Stepwise mutation of a nanobody against a VRR-NUC domain-containing protein from Pantoea

The surface covered by the binder is formed by neighbouring helices and loops of a VRR-NUC domain-containing protein from Pantoea. It mixes histidines, a few greasy side chains, an acidic residue and a proline-ended loop. In this document, structures and binding effects alike are computational inferences, not observations.

Target sequence: MEMFRADDDWLKGYVARTGKGKNVLAQRNTKTNILGEIDKAQRASKKEVSPHKRALDALAKDPSLLKGHQEHFEQVRIFWHFEQHHPDIYLRLVATPNGGWRGQKAGGYMKAEGQKKSYPDMSLDMPKGVYHGMRIELKYGSNGLDEGQVRYLRQLREDGYHSVHCVGMTEAIEAIMAYWYLQPGQLLPPRERDLKWAA

Starting nanobody: QVQLQESGGGLVEAGGSLRLSCLGSGLAYILLKYGWFRQAPGKEREFVASINLVYNSTNYADSVKGRFTISRDNAKNTVYLQMSSLKPEDTAVYYCAGRRLSGPWVWGQGTQVTVSS

This is the structural model for those sequences.
């Protein structure tokens, strides 16, 4: 049984590997049922090492990779969790491209293509309860929201999304799971962390 | 405003079957881990079965493995305990419990199961 207490012991237990797998989600977006094709591609790719597992294996082999990258690895752990335990959520949970691409002009290219500073880190594209979807700003430690992030989170709530600020993977997974189990017409109560900006 | 309500208890002959239901109301949809527990007269409350929605996993006490099945119907926000091959030793008040990933357990009021020999 593996829980969200994947702290130092979990990190130490992985054999590190990095940067090898391809994201099969980008392959086939023609006239077919996209969700069905994504699910089929995900099942086929399970014979290959997950990019999330590979990143965590690399961290286990070289713990110094964590320094300055705690938020990155928390997001990797979130995606690895859902890939393992909730494929239906995993297929709909999408990371916002926020300059993680390592080209020499990656920031300029992404802004020209419409990337927005301060947009939330993850989107969950499934309507639940009264909401059109979920938007998640992920932080680590004591890092707070900046003004742009607050404005986006508020605007998304006005537009009918359930937007949240989560610190660490446990909060994010709990928030995502509570959202996922909403029945039609139900609302989520304000999270204590969100009271300062959402109320 | 999280409440759990059990139903489906009753009197049944040994070898018979019952299905217990645990209906969540109010904000019960935030609960991510559910369990069934039971308490016979004069004994301590004991674990029967659990379902962890985060890991999509189940667990059972040795005394009920192969006879009892825990499940959840997401559309009805209901957790079930399907009990088969019942024995007089299964006689108890059965409680449903649920919790978030962190925080206290929320308990139902219990439903009586009596297995006659």
């Amino acid at each position: 049984m593996e829980m969200f207490r994947a702290d130092d012991d979990w990190l130490k237990g992985y054999v590190a590997r990095t940067g090898k797998g391809k994201n099969v989600l980008a392959q086939r977006n023609t006239k077919t049922n996209i969700l069905g094709e994504i699910d089929k591609a995900q099942r086929a790719s399970k014979k290959e090492v997950s990019p999330h597992k590979r990143a965590l294996d690399a961290l286990a082999k070289d713990p110094s990779l964590l320094k300055g990258h705690q938020e990155h690895f928390e997001q990797v752990r979130i995606f690895w969790h859902f890939e393992q335990h909730h494929p239906d959520i995993y297929l709909r949970l999408v990371a916002t491209p926020n300059g993680g691409w390592r080209g020499q002009k990656a920031g300029g290219y992404m802004k020209a293509e419409g990337q927005k500073k301060s947009y939330p880190d993850m989107s969950l594209d499934m309507p639940k309860g009264v909401y059109h979807g979920m938007r998640i700003e992920l932080k680590y430690g004591s890092n707070g929201l900046d003004e742009g992030q607050v404005r986006y989170l508020r605007q998304l709530r006005e537009d009918g999304y359930h937007s949240v600020h989560c610190v660490g993977m446990t909060e994010a997974i709990e928030a995502i799971m509570a959202y996922w189990y909403l029945q039609p017409g139900q609302l989520l109560p304000p999270r204590e962390r969100d009271l300062k900006w959402a109320a | 405003q999280v409440q759990l309500q059990e139903s489906g208890g009753g009197l049944v002959e040994a070898g018979g079957s019952l299905r217990l239901s645990c209906l969540g109301s109010g904000l019960a949809y935030i609960l991510l881990k559910y369990g069934w527990f039971r308490q016979a007269p004069g004994k301590e409350r004991e674990f029967v079965a659990s379902i962890n929605l985060v890991y999509n996993s189940t667990n059972y006490a040795d005394s009920v493995k192969g006879r009892f099945t825990i499940s959840r119907d997401n559309a009805k926000n209901t957790v079930y305990l399907q009990m088969s091959s019942l024995k007089p030793e299964d006689t108890a008040v059965y409680y449903c419990a649920g919790r978030r990933l962190s925080g206290p357990w929320v308990w139902g009021q219990g439903t009586q199961v009596t297995v006659s020999s």

On the target, the helical part of this surface comprises His81, His85, Thr170, Ile173, Glu174, Met177, Ala178 and Tyr181. The loops contribute His86, Leu182, Gln183, Gln186, Leu187, Leu188 and Pro189. The binder is a single-domain antibody with three binding loops, CDR1 to CDR3, and its residues are numbered sequentially along the chain shown. The starting nanobody is the first baseline. Its placement on the target is not modelled reliably, so its contacts cannot be listed.

Trial 1 tests L53S, in CDR2 of the binder. The mutation is predicted to diminish binding, and the baseline stays as it is. Neither version has a reliable modelled placement, so no contact explains the result. One plausible reason is that serine is smaller and more polar than leucine, and so offers less greasy surface.

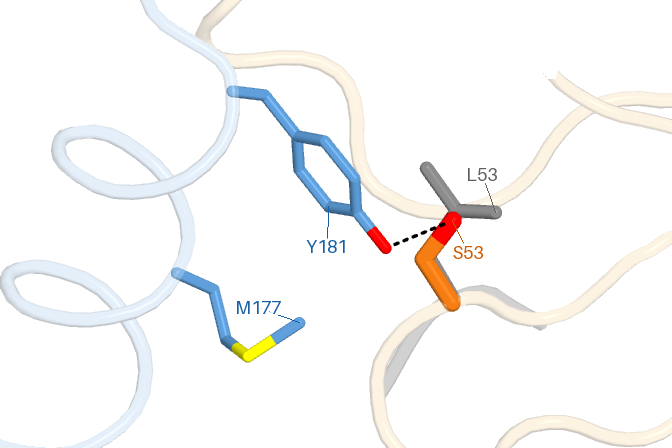
Close-up of L53S, with the old side chain in gray, the new one in orange and target residues Met177 and Tyr181 in blue. Only one of the repeated predictions is pictured each time, with dashes for its possible hydrogen bonds; the text follows the consensus of the predictions, so the two can differ.

Trial 2 tests R100T, in CDR3. Predicted binding is about the same, and the baseline is kept. The mutation replaces a long, positively charged side chain with a short, neutral one. Without a dependable placement for either version, the contacts cannot show why this makes so little difference.

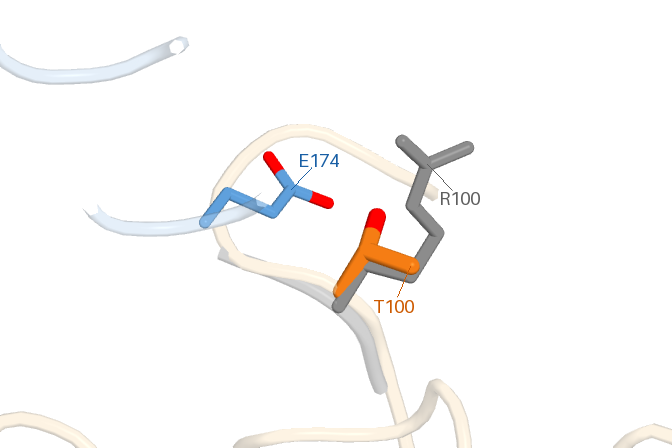
Close-up of R100T, with target residue Glu174.

Trial 3 tests L32W/Y55L, which enlarges a CDR1 side chain and removes an aromatic ring from CDR2. The pair is predicted to bind worse, and the baseline does not change. The two mutations are made together, so the loss cannot be assigned to either one, and the uncertain placements offer no contact to explain it.

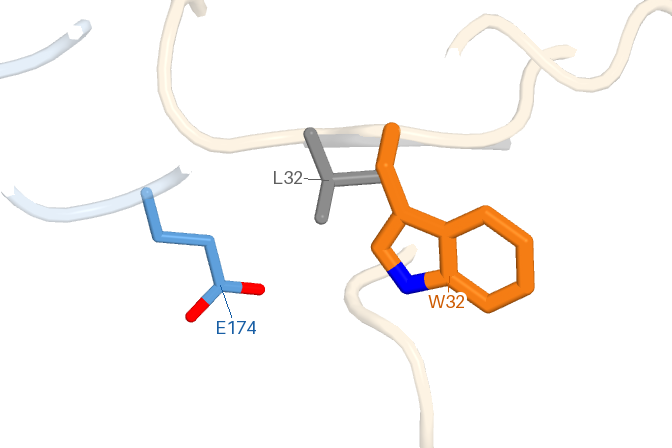
Close-up of L32W from trial 3, with the old binder laid onto the new pose and target residue Glu174 shown.

Trial 4 tests L27F/Y29R, both in CDR1. The predicted effect is negative, and the baseline is retained. Position 27 gains an aromatic ring while position 29 exchanges one for a positive charge. The modelled placement remains unreliable, and this trial alone cannot separate the two contributions.

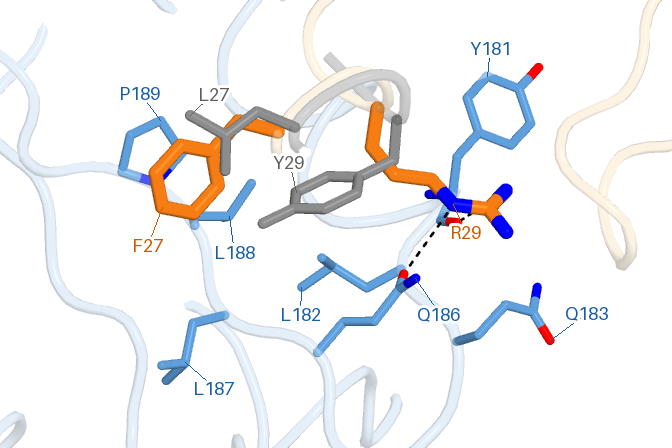
Close-up of L27F and Y29R, with target residues including Tyr181, Leu182, Leu187, Leu188 and Pro189.

Trial 5 tests L27Y, in CDR1. This mutation is predicted to boost binding, and it becomes part of the baseline. The contacts of Leu27 are unknown, but Tyr27 is modelled against Pro189 of the target. An aromatic ring beside a proline is a favourable pairing, which may account for the gain.

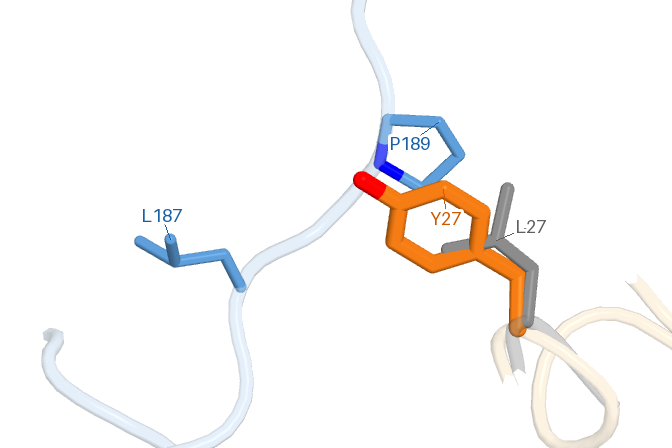
Close-up of L27Y, with target residues Leu187 and Pro189.

Trial 6 tests N56D, in CDR2. The variant is predicted to bind worse, so Asn56 stays. In the baseline, the Asn56 side chain hydrogen-bonds to the backbone of the target's His85. With Asp56, the placement is no longer reliable and that contact cannot be confirmed. Aspartate is close to asparagine in size but carries a negative charge in place of a neutral amide, which probably suits this spot less well.

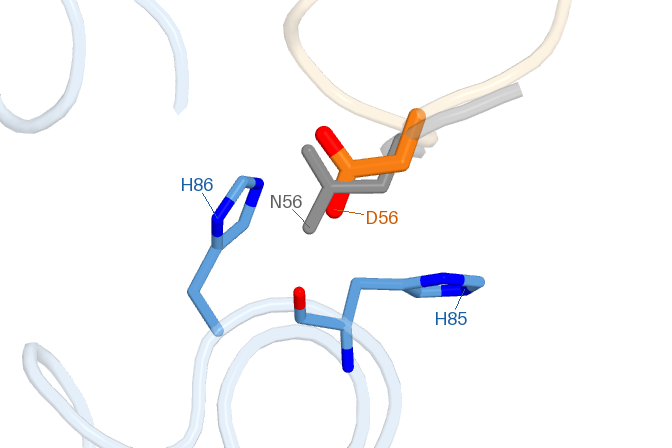
Close-up of N56D, with target residues His85 and His86.

Trial 7 tests K33E, in CDR1. The predicted effect is positive, and the baseline now carries Glu33. Neither Lys33 nor Glu33 holds a steady contact with the target, although the modelled pose shifts. The mutation reverses the charge at this position, but the contacts do not explain why that helps.

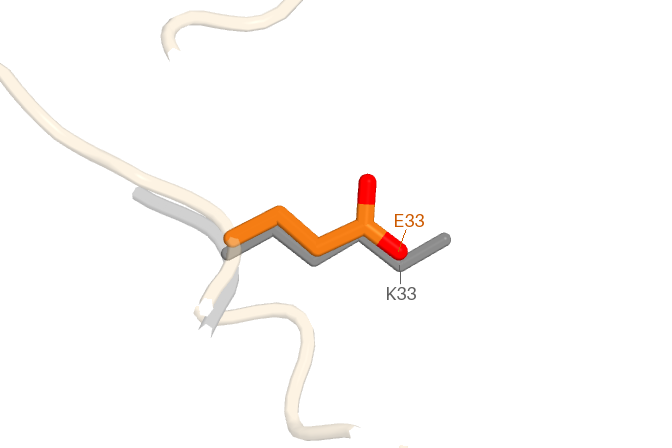
Close-up of K33E, where no target residue is close enough to be drawn.

Trial 8 tests V54L, in CDR2. It is predicted to diminish binding, and Val54 remains in the baseline. The backbone of residue 54 hydrogen-bonds to the target's His81 and His86 in both versions. Leu54 also touches His81, Ile173 and Met177, yet these added contacts bring no predicted benefit. The pose shifts as well, perhaps because the larger side chain needs more room.

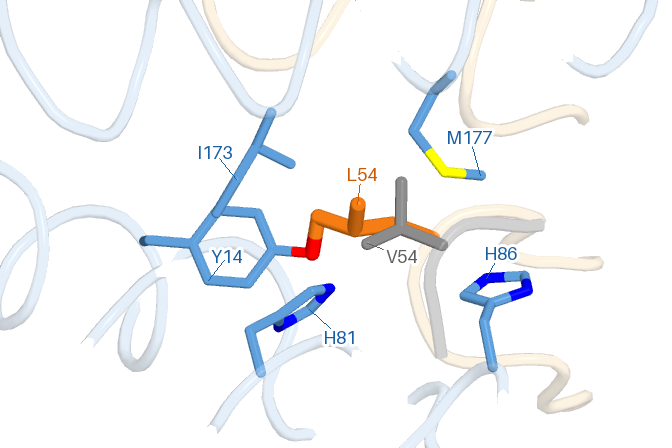
Close-up of V54L, with the old binder laid onto the new pose and target residues including His81, His86, Ile173 and Met177.

Trial 9 tests Y55F/L101I, one mutation in CDR2 and one in CDR3. Together they are predicted to bind better, and both enter the baseline. Residue 55 rests against the target's His81 and His85 before and after, and Phe55 adds a backbone hydrogen bond to His85. Residue 101 keeps its contacts with Thr170 and Glu174, including a backbone hydrogen bond to Glu174. Both mutations preserve hydrophobic character, but the trial does not show which one matters.

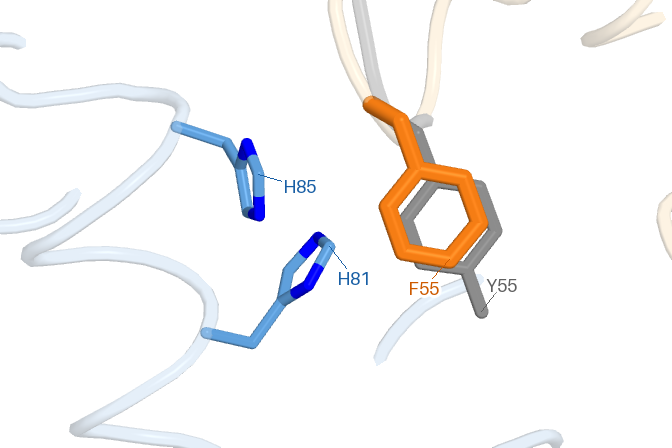
Close-up of Y55F from trial 9, with target residues His81 and His85.

Trial 10 tests Y29M, in CDR1. Binding is predicted to improve, and Met29 joins the baseline. Tyr29 lies against Tyr181, Leu182, Gln186, Leu187 and Leu188 of the target, and its side chain hydrogen-bonds to the backbone of Leu187. Met29 gives up both contacts with Leu187 but reaches Ala178 and keeps the rest. Elsewhere, the binder's Tyr27 gains Leu188, while its Arg100 loses contact with Glu174. A flexible, greasy side chain may simply suit this largely hydrophobic patch better.

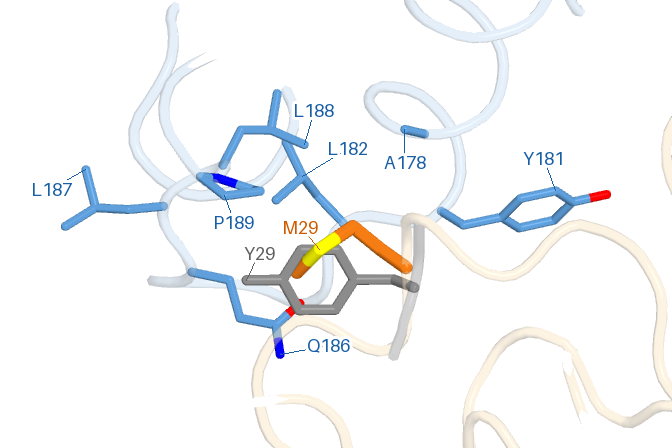
Close-up of Y29M, with target residues including Ala178, Tyr181, Leu182, Gln186 and Leu188.

Trial 11 tests I101N, in CDR3. The variant is predicted to bind far worse, and Ile101 is kept. In the baseline, Ile101 sits against the target's Thr170 and Glu174. With Asn101 the model no longer places the binder dependably. Replacing a hydrophobic side chain with a polar amide probably removes favourable burial here.

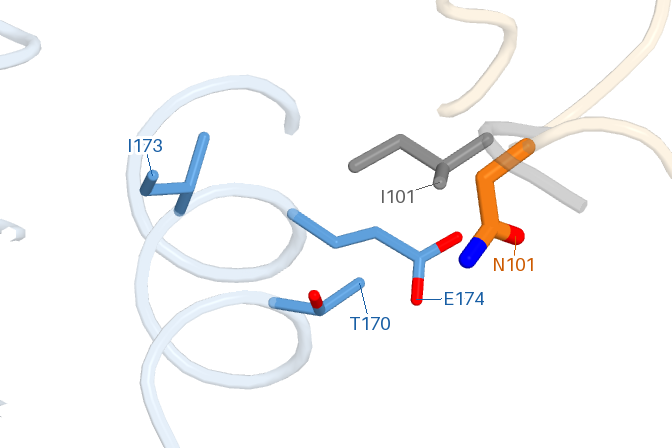
Close-up of I101N, with the variant laid onto the earlier design's pose and target residues Thr170, Ile173 and Glu174 shown.

Trial 12 tests Y27F, in CDR1. No real change in binding is predicted, and the baseline keeps Tyr27. Both side chains touch Leu188 and Pro189 of the target. Phenylalanine retains the aromatic ring and lacks only the hydroxyl, which therefore seems to contribute little.

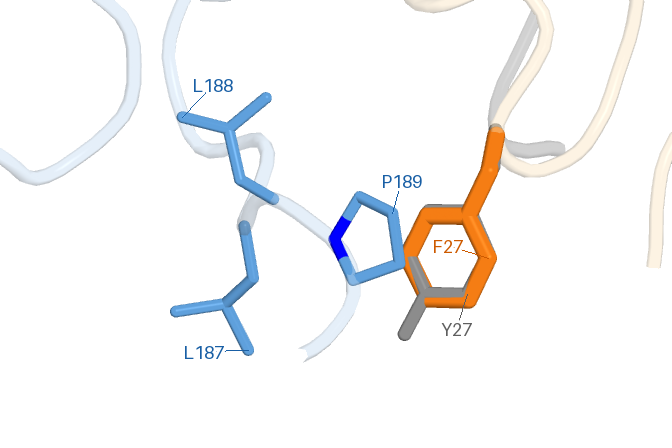
Close-up of Y27F, with target residues Leu187, Leu188 and Pro189.

Trial 13 tests Y27L at the same CDR1 position. The predicted effect is negative, and Tyr27 stays. Leu27 still meets the target's Pro189 but loses Leu188, and the neighbouring binder residue Ile30 loses its own contact with Pro189. Leucine is hydrophobic but has no aromatic ring, and the smaller side chain probably covers this loop less well.

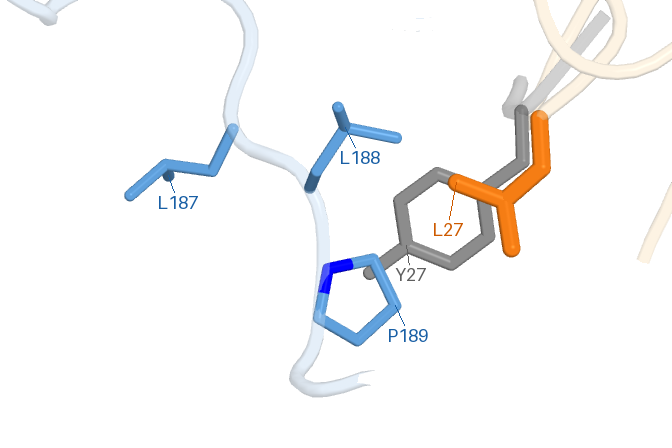
Close-up of Y27L, with target residues Leu187, Leu188 and Pro189.

Trial 14 tests L53I, in CDR2. It is predicted to bind worse, and the baseline is unchanged. Residue 53 itself keeps the same contacts: a backbone hydrogen bond to the target's His86 and side-chain contact with Tyr181. The losses appear nearby, where the binder's Leu32 no longer touches Tyr181 and its Asn74 loses a backbone hydrogen bond to Gln183. Isoleucine matches leucine in size but is branched differently, which may disturb the fit around it.

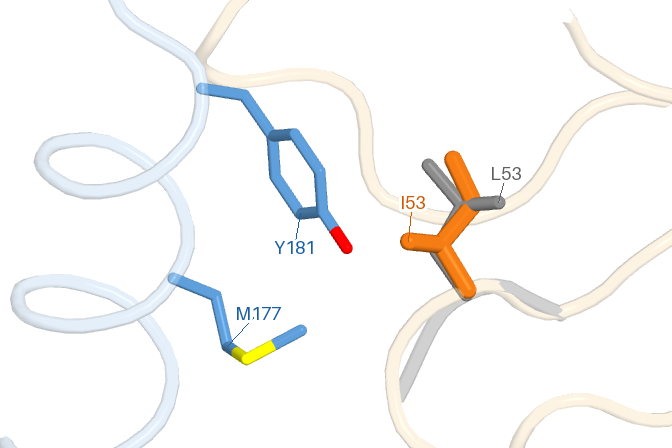
Close-up of L53I, with the old binder laid onto the new pose and target residues Met177 and Tyr181 shown.

Trial 15 tests M29V, in CDR1. The mutation is predicted to diminish binding, leaving Met29 in place. Met29 touches Ala178, Tyr181, Leu182, Gln186 and Leu188 of the target, whereas Val29 keeps only Tyr181 and Leu182. The pose shifts, and the binder's Leu32 loses Tyr181. Valine is also greasy, but it is shorter and probably cannot cover the same area.

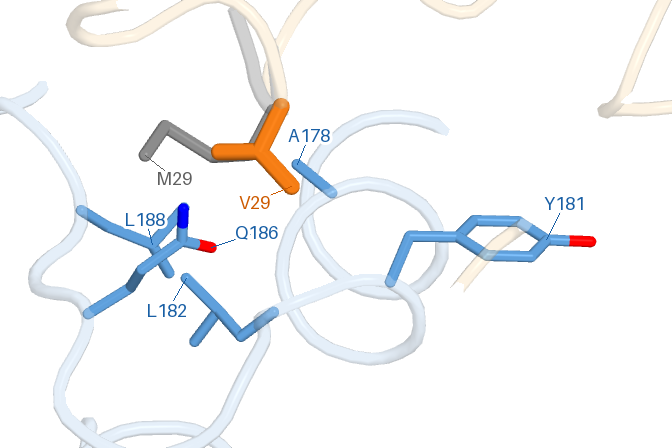
Close-up of M29V, with the old binder laid onto the new pose and target residues including Ala178, Tyr181, Leu182, Gln186 and Leu188.

Trial 16 tests F55R, in CDR2. Predicted binding stays level, and the baseline retains Phe55. Phe55 rests against the target's His81 and His85. Arg55 keeps only His85, with a backbone hydrogen bond to it as well, while the binder's Arg100 regains contact with Glu174. These gains may offset the lost contact with His81.

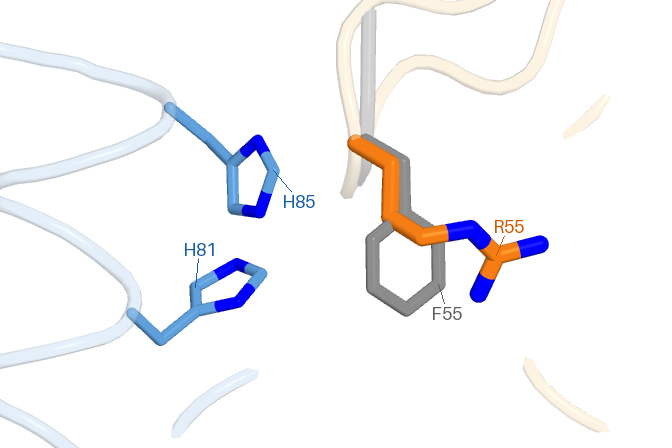
Close-up of F55R, with target residues His81 and His85.

Trial 17 tests L53M, in CDR2. The two versions are predicted to bind about equally well, and Leu53 stays. Met53 keeps both the backbone hydrogen bond to the target's His86 and the contact with Tyr181. Methionine is similar to leucine in size and greasiness, which fits the lack of change.

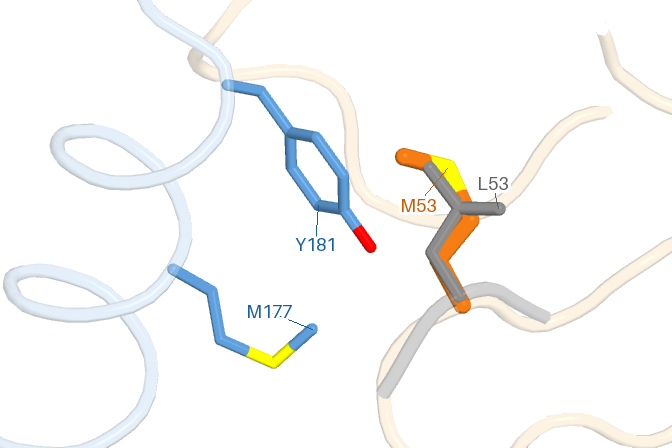
Close-up of L53M, with target residues Met177 and Tyr181.

The overall best design is the baseline carrying L27Y, Y29M, K33E, Y55F and L101I. It is predicted to bind far better than the starting nanobody, with moderate confidence in its modelled interface.

Final nanobody: QVQLQESGGGLVEAGGSLRLSCLGSGYAMILLEYGWFRQAPGKEREFVASINLVFNSTNYADSVKGRFTISRDNAKNTVYLQMSSLKPEDTAVYYCAGRRISGPWVWGQGTQVTVSS

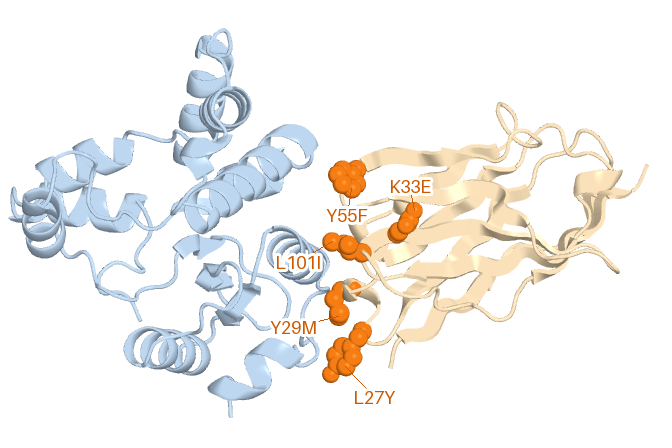
The whole final complex, with the target in pale blue, the binder in pale orange and the side chains that differ from the start as orange spheres.

For this target, the predictions favor a largely hydrophobic binding surface with a few well-placed polar contacts. In CDR1, position 27 calls for an aromatic side chain against Leu188 and Pro189; tyrosine and phenylalanine are predicted to serve equally well, and leucine less well. Position 29 favors methionine, which covers the patch around Tyr181 and Leu182 better than tyrosine or the shorter valine. Arginine there is tested only alongside another mutation, so its effect is unresolved. Glutamate is preferred to lysine at position 33, for reasons the contacts do not reveal.

In CDR2, position 53 suits leucine or methionine against Tyr181, while serine and isoleucine are best avoided. Position 54 favors valine over the larger leucine, and position 56 favors asparagine, whose side chain bonds to the backbone of His85, over aspartate. Position 55, beside His81 and His85, tolerates phenylalanine or arginine; any advantage of phenylalanine over tyrosine is unproven, because that change comes paired with L101I. In CDR3, position 101 needs a hydrophobic side chain near Thr170 and Glu174, and asparagine carries the largest predicted penalty. Whether isoleucine improves on leucine there remains open. Arg100 forms a modelled salt bridge with Glu174 in the final design, but its value is uncertain, since threonine is predicted to do about as well in the starting nanobody.